The target was a YolD-like family protein from Mycoplasmatota.

Target sequence: MYNDRGIIKWAPFDALVGFNDLIKEMLNNKNKIEKPILNEDRLEKMDRIIKYAINKNLELEITYYETGFIKIIYGYIKKIDIYNRNVLLQSNFLIKIDDVINLNI

Starting binder sequence: SEREALAEMLRREAEMIAAQIQPLISLARQTMADFAAMKAKAGPGDVARLDKMENRMLAAILTMGLYLVSRLEKTMEEERIARQ

Predicted starting complex, target first:
């Protein structure tokens, strides 16, 4: 039998779930933190996720940095202002692209 | 096949990256617990100093973790594509 995830949990999935749980734990602790630094691969992936979510009309889980805190909001993208580097949600909530640290569908 | 061999190599790489992420998760949790304990016993001026130290450490851990997660996600996607 070839890689049976039901019997042998595949560590990469566990690590991704565990890291997402950590982010939520940090949010629940209400700790102020210094803004994390994102690499180019992450920025490129988030750009691809945004384009895909718009094209398929999918709701995003958006993790973003605001005034020393990590926060999470759920929403559909209404439009993106590439020039001003903003994401407008259909709820009319505005997020600066530079403040986004993680996106999930 | 070559595609199957590539996919297996990418799965092994993903497992290696995941092994580096788990200690960072543990470190962050331990850091938060340790600072909570220290702050519970500290005076107000010391609490502010401990908060600043904790904030810096958590930011560094999160930065490293986001980097590794990005690499892991990329490797997992490449593995998925190789199996198509």
């Amino acid at each position: 039998m070839y890689n049976d995830r039901g019997i042998i949990k595949w560590a990469p999935f566990d690590a991704l779930v565990g890291f997402n749980d950590l982010i939520k734990e940090m949010l629940n602790n209400k700790n102020k933190i210094e803004k994390p630094i994102l690499n180019e691969d992450r920025l490129e992936k988030m750009d691809r996720i945004i384009k895909y979510a718009i094209n398929k009309n999918l709701e995003l889980e958006i993790t973003y940095y605001e005034t020393g805190f990590i926060k999470i909001i759920y929403g559909y993208i209404k439009k993106i202002d590439i020039y001003n580097r903003n994401v407008l949600l259909q709820s009319n909530f505005l997020i600066k692209i530079d403040d986004v640290i993680n996106l999930n569908i | 096949s070559e595609r199957e061999a590539l996919a297996e190599m990418l799965r092994r790489e993903a497992e290696m990256i995941a092994a580096q992420i788990q200690p960072l998760i543990s470190l962050a949790r331990q850091t938060m617990a340790d600072f909570a304990a220290m702050k519970a016993k500290a005076g107000p001026g010391d609490v502010a100093r401990l908060d600043k130290m904790e904030n810096r450490m958590l930011a560094a851990i999160l930065t490293m973790g986001l980097y590794l997660v990005s690499r892991l996600e990329k490797t997992m996607e490449e593995e998925r594509i190789a199996r198509q």

All structures and binding outcomes described here came from computation rather than measurement.

## Variant 1: R11S, E79R

When R11S and E79R were put into the binder, predicted affinity rose. In the first helix, Arg11 had packed against the target's Trp10, which serine only grazed. In the second helix, Arg79 took up packing on that tryptophan, where glutamate had made no lasting contact. Arginine suits an aromatic face, but neither mutation was tested alone. This variant became the template, the design carried forward.

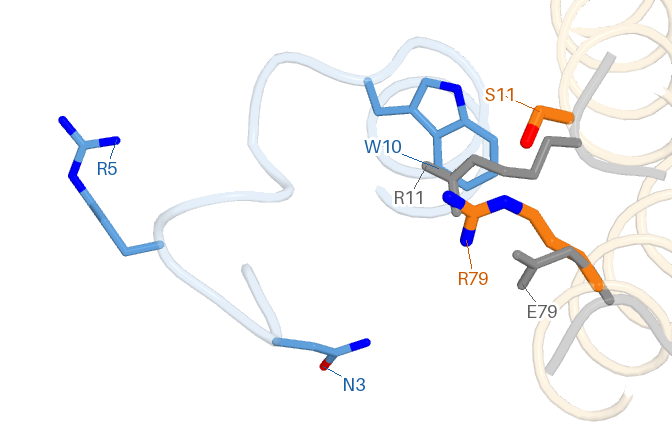
R11S and E79R near the target's Asn3, Arg5 and Trp10, with old side chains gray, new ones orange and target residues blue. Dashes in these pictures mark polar contacts in a single prediction; the text follows the consensus of the predictions, so the two can differ.

## Variant 2: I25T, R29L, L66M

The I25T, R29L, L66M variant lost predicted affinity and was set aside. In the first helix, threonine gave up most of Ile25's packing on the target's Gly18, Phe19 and Leu22. Leu29 touched the target's Leu22 but could not replace Arg29's salt bridge to the target's Glu25. In the second helix, Met66 kept contact with the target's Phe19 and Pro36, exchanging Arg42 for Leu38. The lost packing and ion pair were both plausible costs.

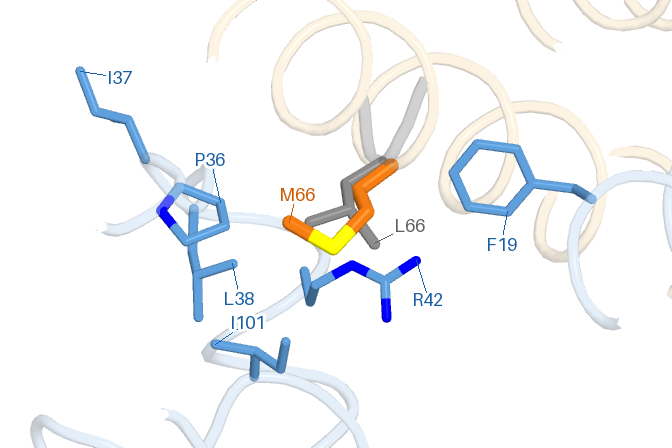
L66M among the target's Phe19, Pro36, Leu38 and Arg42.

## Variant 3: L66A, K74L

Computed against the template, L66A with K74L was negative for binding. Alanine lost Leu66's packing on the target's Phe19, Pro36 and Arg42, instead touching Ile101 and hydrogen bonding to Arg42 through its backbone. Leu74 traded lysine's salt bridge with the target's Asp41 for packing on Lys45 and Ile49. The new contacts apparently did not repay the losses, and the template stayed.

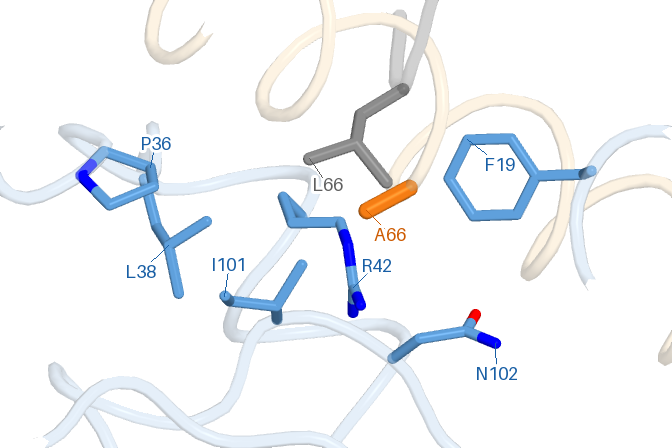
L66A near the target's Phe19, Pro36, Arg42 and Ile101.

## Variant 4: R56F

With R56F, the binder was expected to bind about as tightly. Arg56, in the second helix, had rested on the target's loop residue Glu34, which phenylalanine hardly reached. That contact seemed to contribute little. The mutation was not kept.

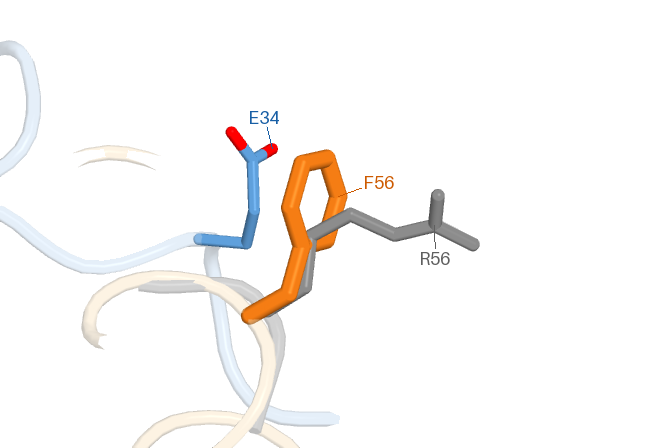
R56F beside the target's Glu34.

## Variant 5: L58I, L62Q, E73R

Taking on L58I, L62Q and E73R brought a large predicted loss of binding. All three lay in the second helix. Ile58 kept leucine's contact with the target's Met26 but lost Asn31 and Ile33. Gln62 brought a polar amide against the target's Ile23 and Met26, abandoning Phe19 and Pro36. Arg73 replaced Glu73's salt bridges to the target's Arg42 and Lys45 with a like charge. Any of these could have contributed, and the variant was dropped.

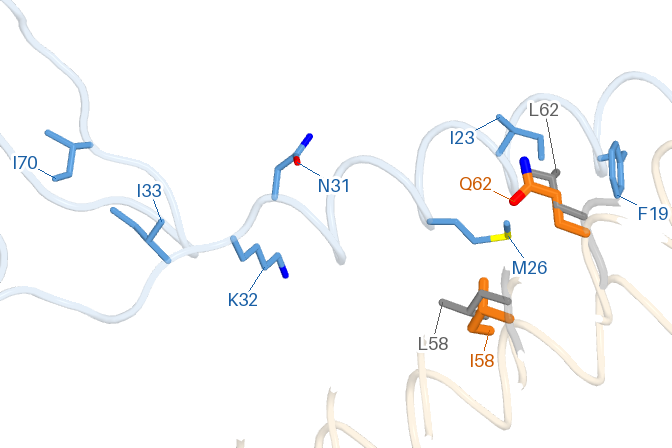
L62Q and L58I near the target's Phe19, Ile23, Met26 and Ile33.

## Variant 6: S70D

S70D registered as a predicted gain in affinity. Ser70, in the second helix, had hydrogen bonded to the target's Arg42, whereas aspartate formed salt bridges with both Arg42 and Lys45. The binder's Glu73 lost its own bridge to Arg42, but a carboxylate at position 70 apparently served this basic patch better. The variant became the template.

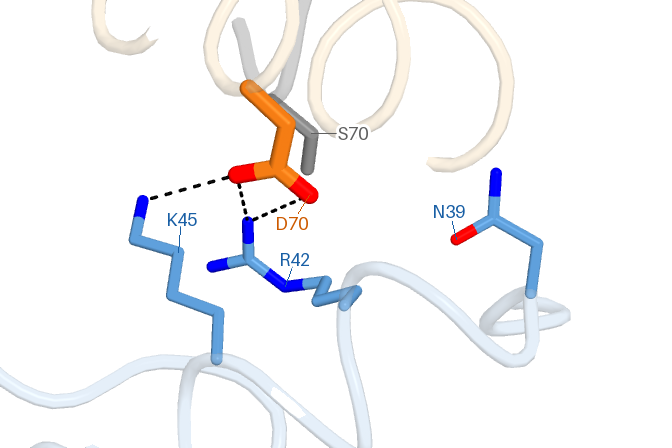
S70D with the target's Asn39, Arg42 and Lys45.

## Variant 7: R71E

When R71E was introduced, predicted affinity held about level. The binder's Arg71 had made no persistent target contact. Glutamate put a like charge near the target's Asp41, while the binder's Lys74 gained a salt bridge to that aspartate, so the effects may have cancelled. The template was unchanged.

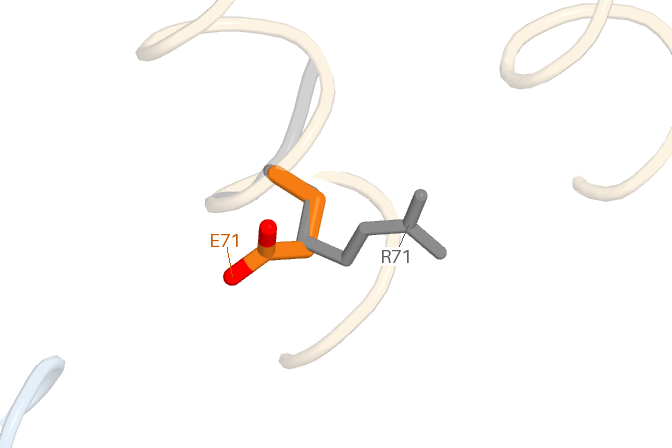
R71E, with no target residue close enough to be drawn.

## Variant 8: E15S, L62A, E73Y

The E15S, L62A, E73Y variant lost a great deal of predicted affinity. It could not be placed reliably on the target, so its contacts were unknown. In the template, Glu15 had hydrogen bonded to the target's Trp10, Leu62 had packed on Phe19, Ile23, Met26 and Pro36, and Glu73 had paired with Lys45. Disturbing three sites at once was probably too much, and the variant was discarded.

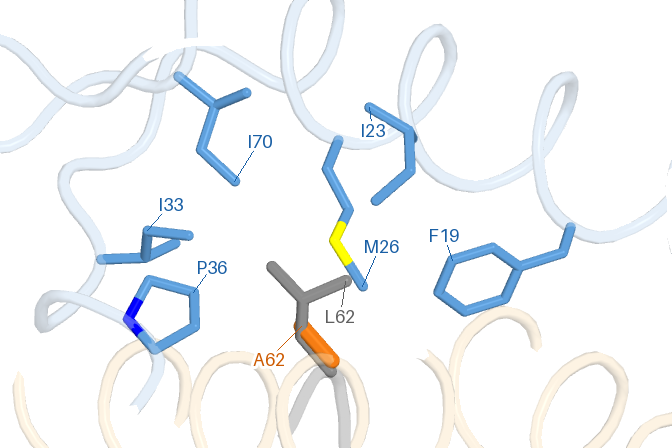
L62A with the target's Phe19, Ile23, Met26 and Pro36.

## Variant 9: A59I

Computed against the template, A59I was strongly negative for binding. Ala59, in the second helix, had sat against the target's Glu34, and isoleucine also reached Ile33 and Pro36. However, the binder's Asn55 lost a backbone hydrogen bond to Glu34, and its Arg56 and Leu58 lost packing on the same loop. The branched side chain probably crowded the loop out of position. Alanine stayed.

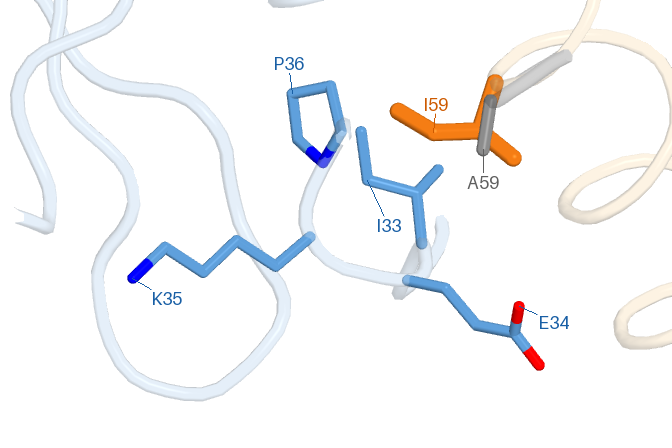
A59I against the target's Ile33, Glu34, Lys35 and Pro36.

## Variant 10: A59S, L72M, E73Q

With A59S, L72M and E73Q, the binder was expected to bind more tightly. Ser59 remained small and added a hydrogen bond to the backbone of the target's Glu34. The flexible Met72 extended leucine's packing on the target's Pro12 and Leu16 to Ala15. Gln73 kept a hydrogen bond to the target's Lys45 in place of a salt bridge. All three entered the template, their individual shares unresolved.

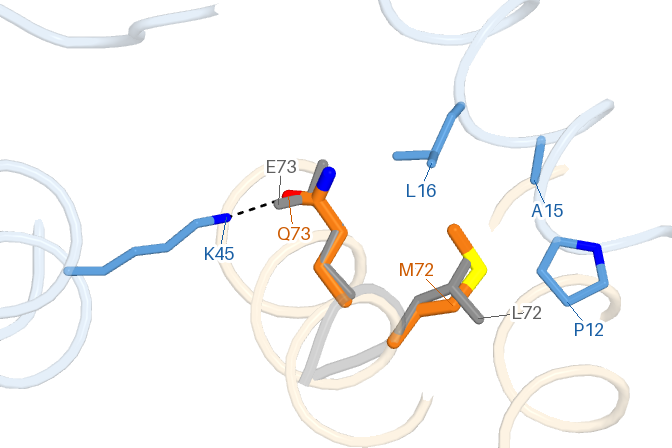
L72M and E73Q with the target's Pro12, Ala15, Leu16 and Lys45.

## Variant 11: M64K, Q73E

Adopting M64K and Q73E made no appreciable change in predicted binding. Neither methionine nor lysine at binder position 64 engaged the target steadily. Glu73 restored the salt bridge to the target's Lys45 and still packed on Leu16. Amide and carboxylate thus seemed comparable here, suggesting that the preceding gain had come from positions 59 or 72. The template was retained.

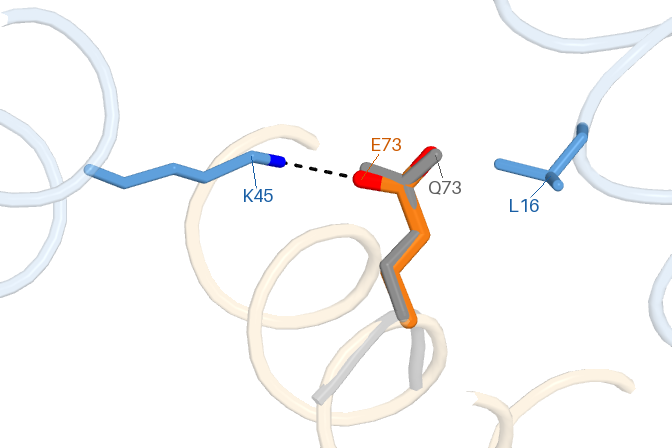
Q73E with the target's Leu16 and Lys45.

## Variant 12: E15N, Q73E, R79E

E15N, Q73E and R79E together registered as a predicted loss of affinity. The shorter Asn15 lost glutamate's hydrogen bond and packing with the target's Trp10. Glu79 also left that ring, as did the binder's Met76, while Glu73 again paired with the target's Lys45. A loosened hold on the tryptophan was a possible cause. The variant was not kept.

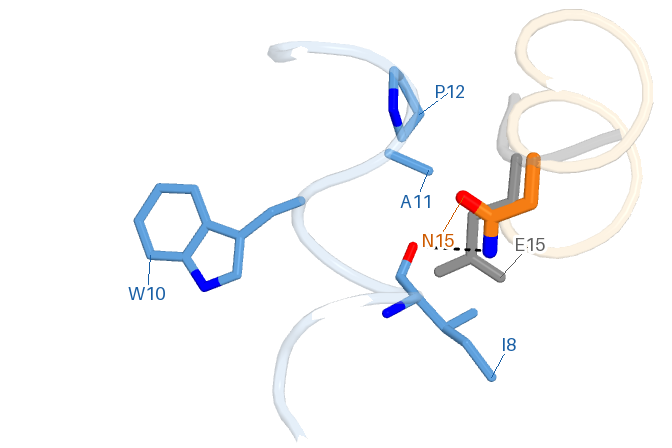
E15N near the target's Ile8, Trp10, Ala11 and Pro12.

## Variant 13: A28G, D51S, R79E

When A28G, D51S and R79E were introduced, predicted affinity held. Glycine gave up most of Ala28's contact with the target's Leu22, and binder position 51 had no steady partner before or after. Both Glu79 and the binder's Glu15 lost contact with the target's Trp10. This cast doubt on those contacts as the sole explanation for the preceding loss, although new contacts from the binder's Met32 and Asn55 may have compensated. The template stood.

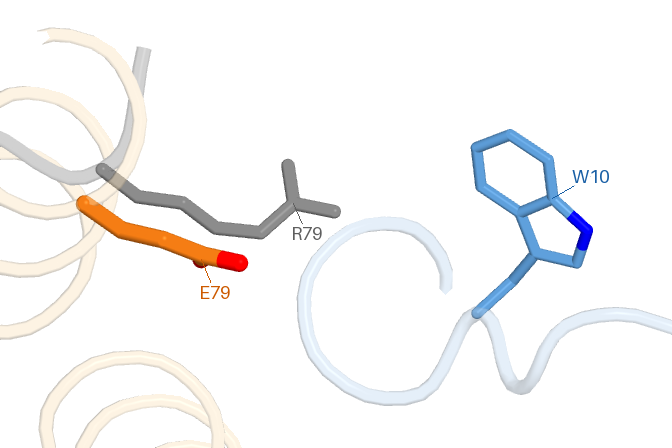
R79E near the target's Trp10.

## Variant 14: L58F

The L58F variant lost predicted affinity. The binder's Leu58 had packed on the target's Met26, Asn31 and Ile33, spanning a helix and the following loop. Phenylalanine touched only Met26, and the binder's Met32 lost its own contact there. The rigid ring probably fitted this junction poorly, and leucine was retained.

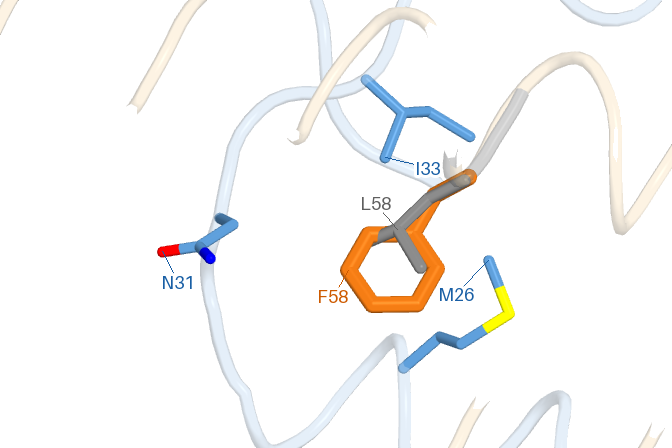
L58F with the target's Met26, Asn31 and Ile33.

## Variant 15: N55Q, L66S

Computed against the template, N55Q with L66S was negative for binding. Gln55 preserved asparagine's packing on the target's Lys32 and Ile33 and added a backbone hydrogen bond to Glu34. The small, polar Ser66 only brushed the target's Phe19 and Leu38, and the binder's Asp70 lost its bridge to Arg42. Removing Leu66 was the likelier cause, though it was not isolated. The variant was dropped.

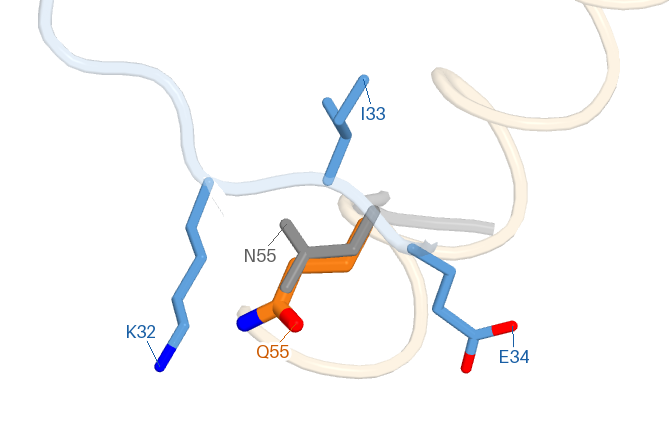
N55Q beside the target's Lys32, Ile33 and Glu34.

## Variant 16: M32D, R56N, M72E

With M32D, R56N and M72E, the binder was expected to bind far less tightly. No trustworthy binding arrangement emerged. In the template, Met32 had packed on the target's Met26, Met72 on Pro12, Ala15 and Leu16, and Arg56 had paired with Glu34. Placing two carboxylates at nonpolar sites was the probable difficulty. The template remained.

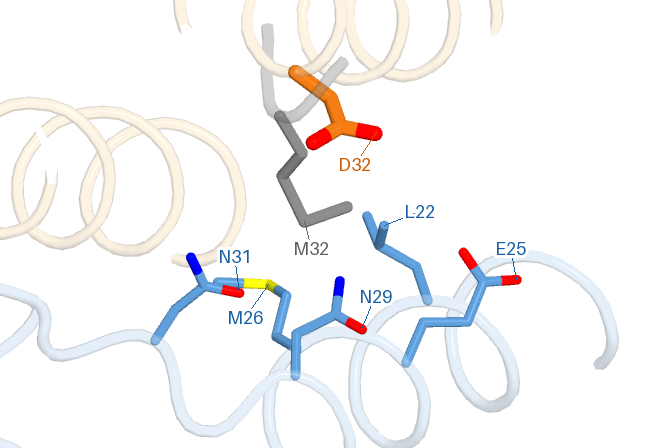
M32D, laid onto the template's pose, near the target's Leu22, Glu25, Met26 and Asn29.

## Variant 17: A14L, E54Q, L62V

Taking on A14L, E54Q and L62V left predicted binding essentially unchanged. Leu14 packed on the target's Trp10 and Pro12 as alanine had, and Gln54, like glutamate, only skimmed Asn31. Val62 lost the target's Phe19 but kept Pro36 and touched Ile23 and Met26, suggesting that a somewhat smaller hydrophobic residue could serve. These mutations were not kept.

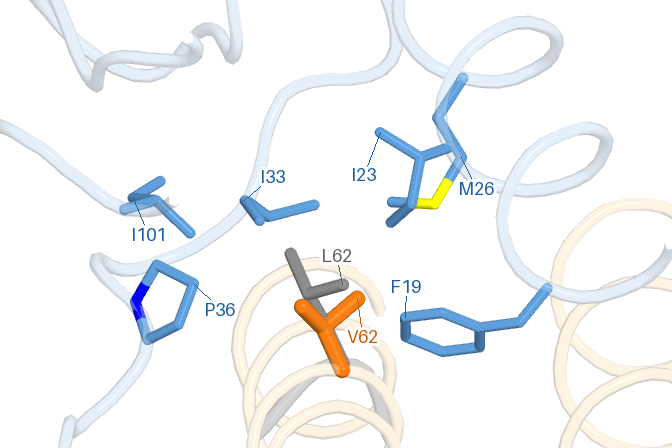
L62V among the target's Phe19, Ile23, Met26 and Pro36.

## The final design

The best design was variant 10, carrying R11S, A59S, S70D, L72M, E73Q and E79R. Its predicted binding was far better than that of the starting binder, and its interface was modelled with confidence.

Final binder sequence: SEREALAEMLSREAEMIAAQIQPLISLARQTMADFAAMKAKAGPGDVARLDKMENRMLSAILTMGLYLVDRMQKTMEERRIARQ

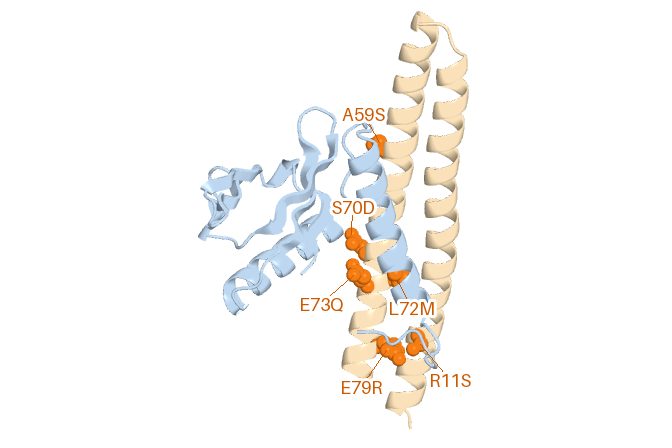
The final complex, with the target pale blue, the binder pale orange and side chains that differ from the start as orange spheres.

The predictions favored nonpolar side chains along the target's helical surface from Pro12 to Met26, supplied by the binder's Ile25, Met32, Leu58, Leu62, Leu66, Met72 and Met76. Shape mattered too: leucine did better than phenylalanine at 58, and every variant replacing Leu66 fared worse, although each carried other mutations. Valine was tolerated at 62, whereas variants with glutamine or alanine there fell sharply.

Among polar contacts, the clearest preference was for aspartate at binder position 70, facing the target's Arg42 and Lys45, with glutamine or glutamate at 73. Position 59 favored a small residue, alanine or serine, against the target's Glu34 loop. The binder's Glu15 and Arg79 met the target's Trp10, but their individual value remained uncertain. The predictions argued against bulk at 59 and, less directly, against charges at 32 and 72 or a positive residue at 73.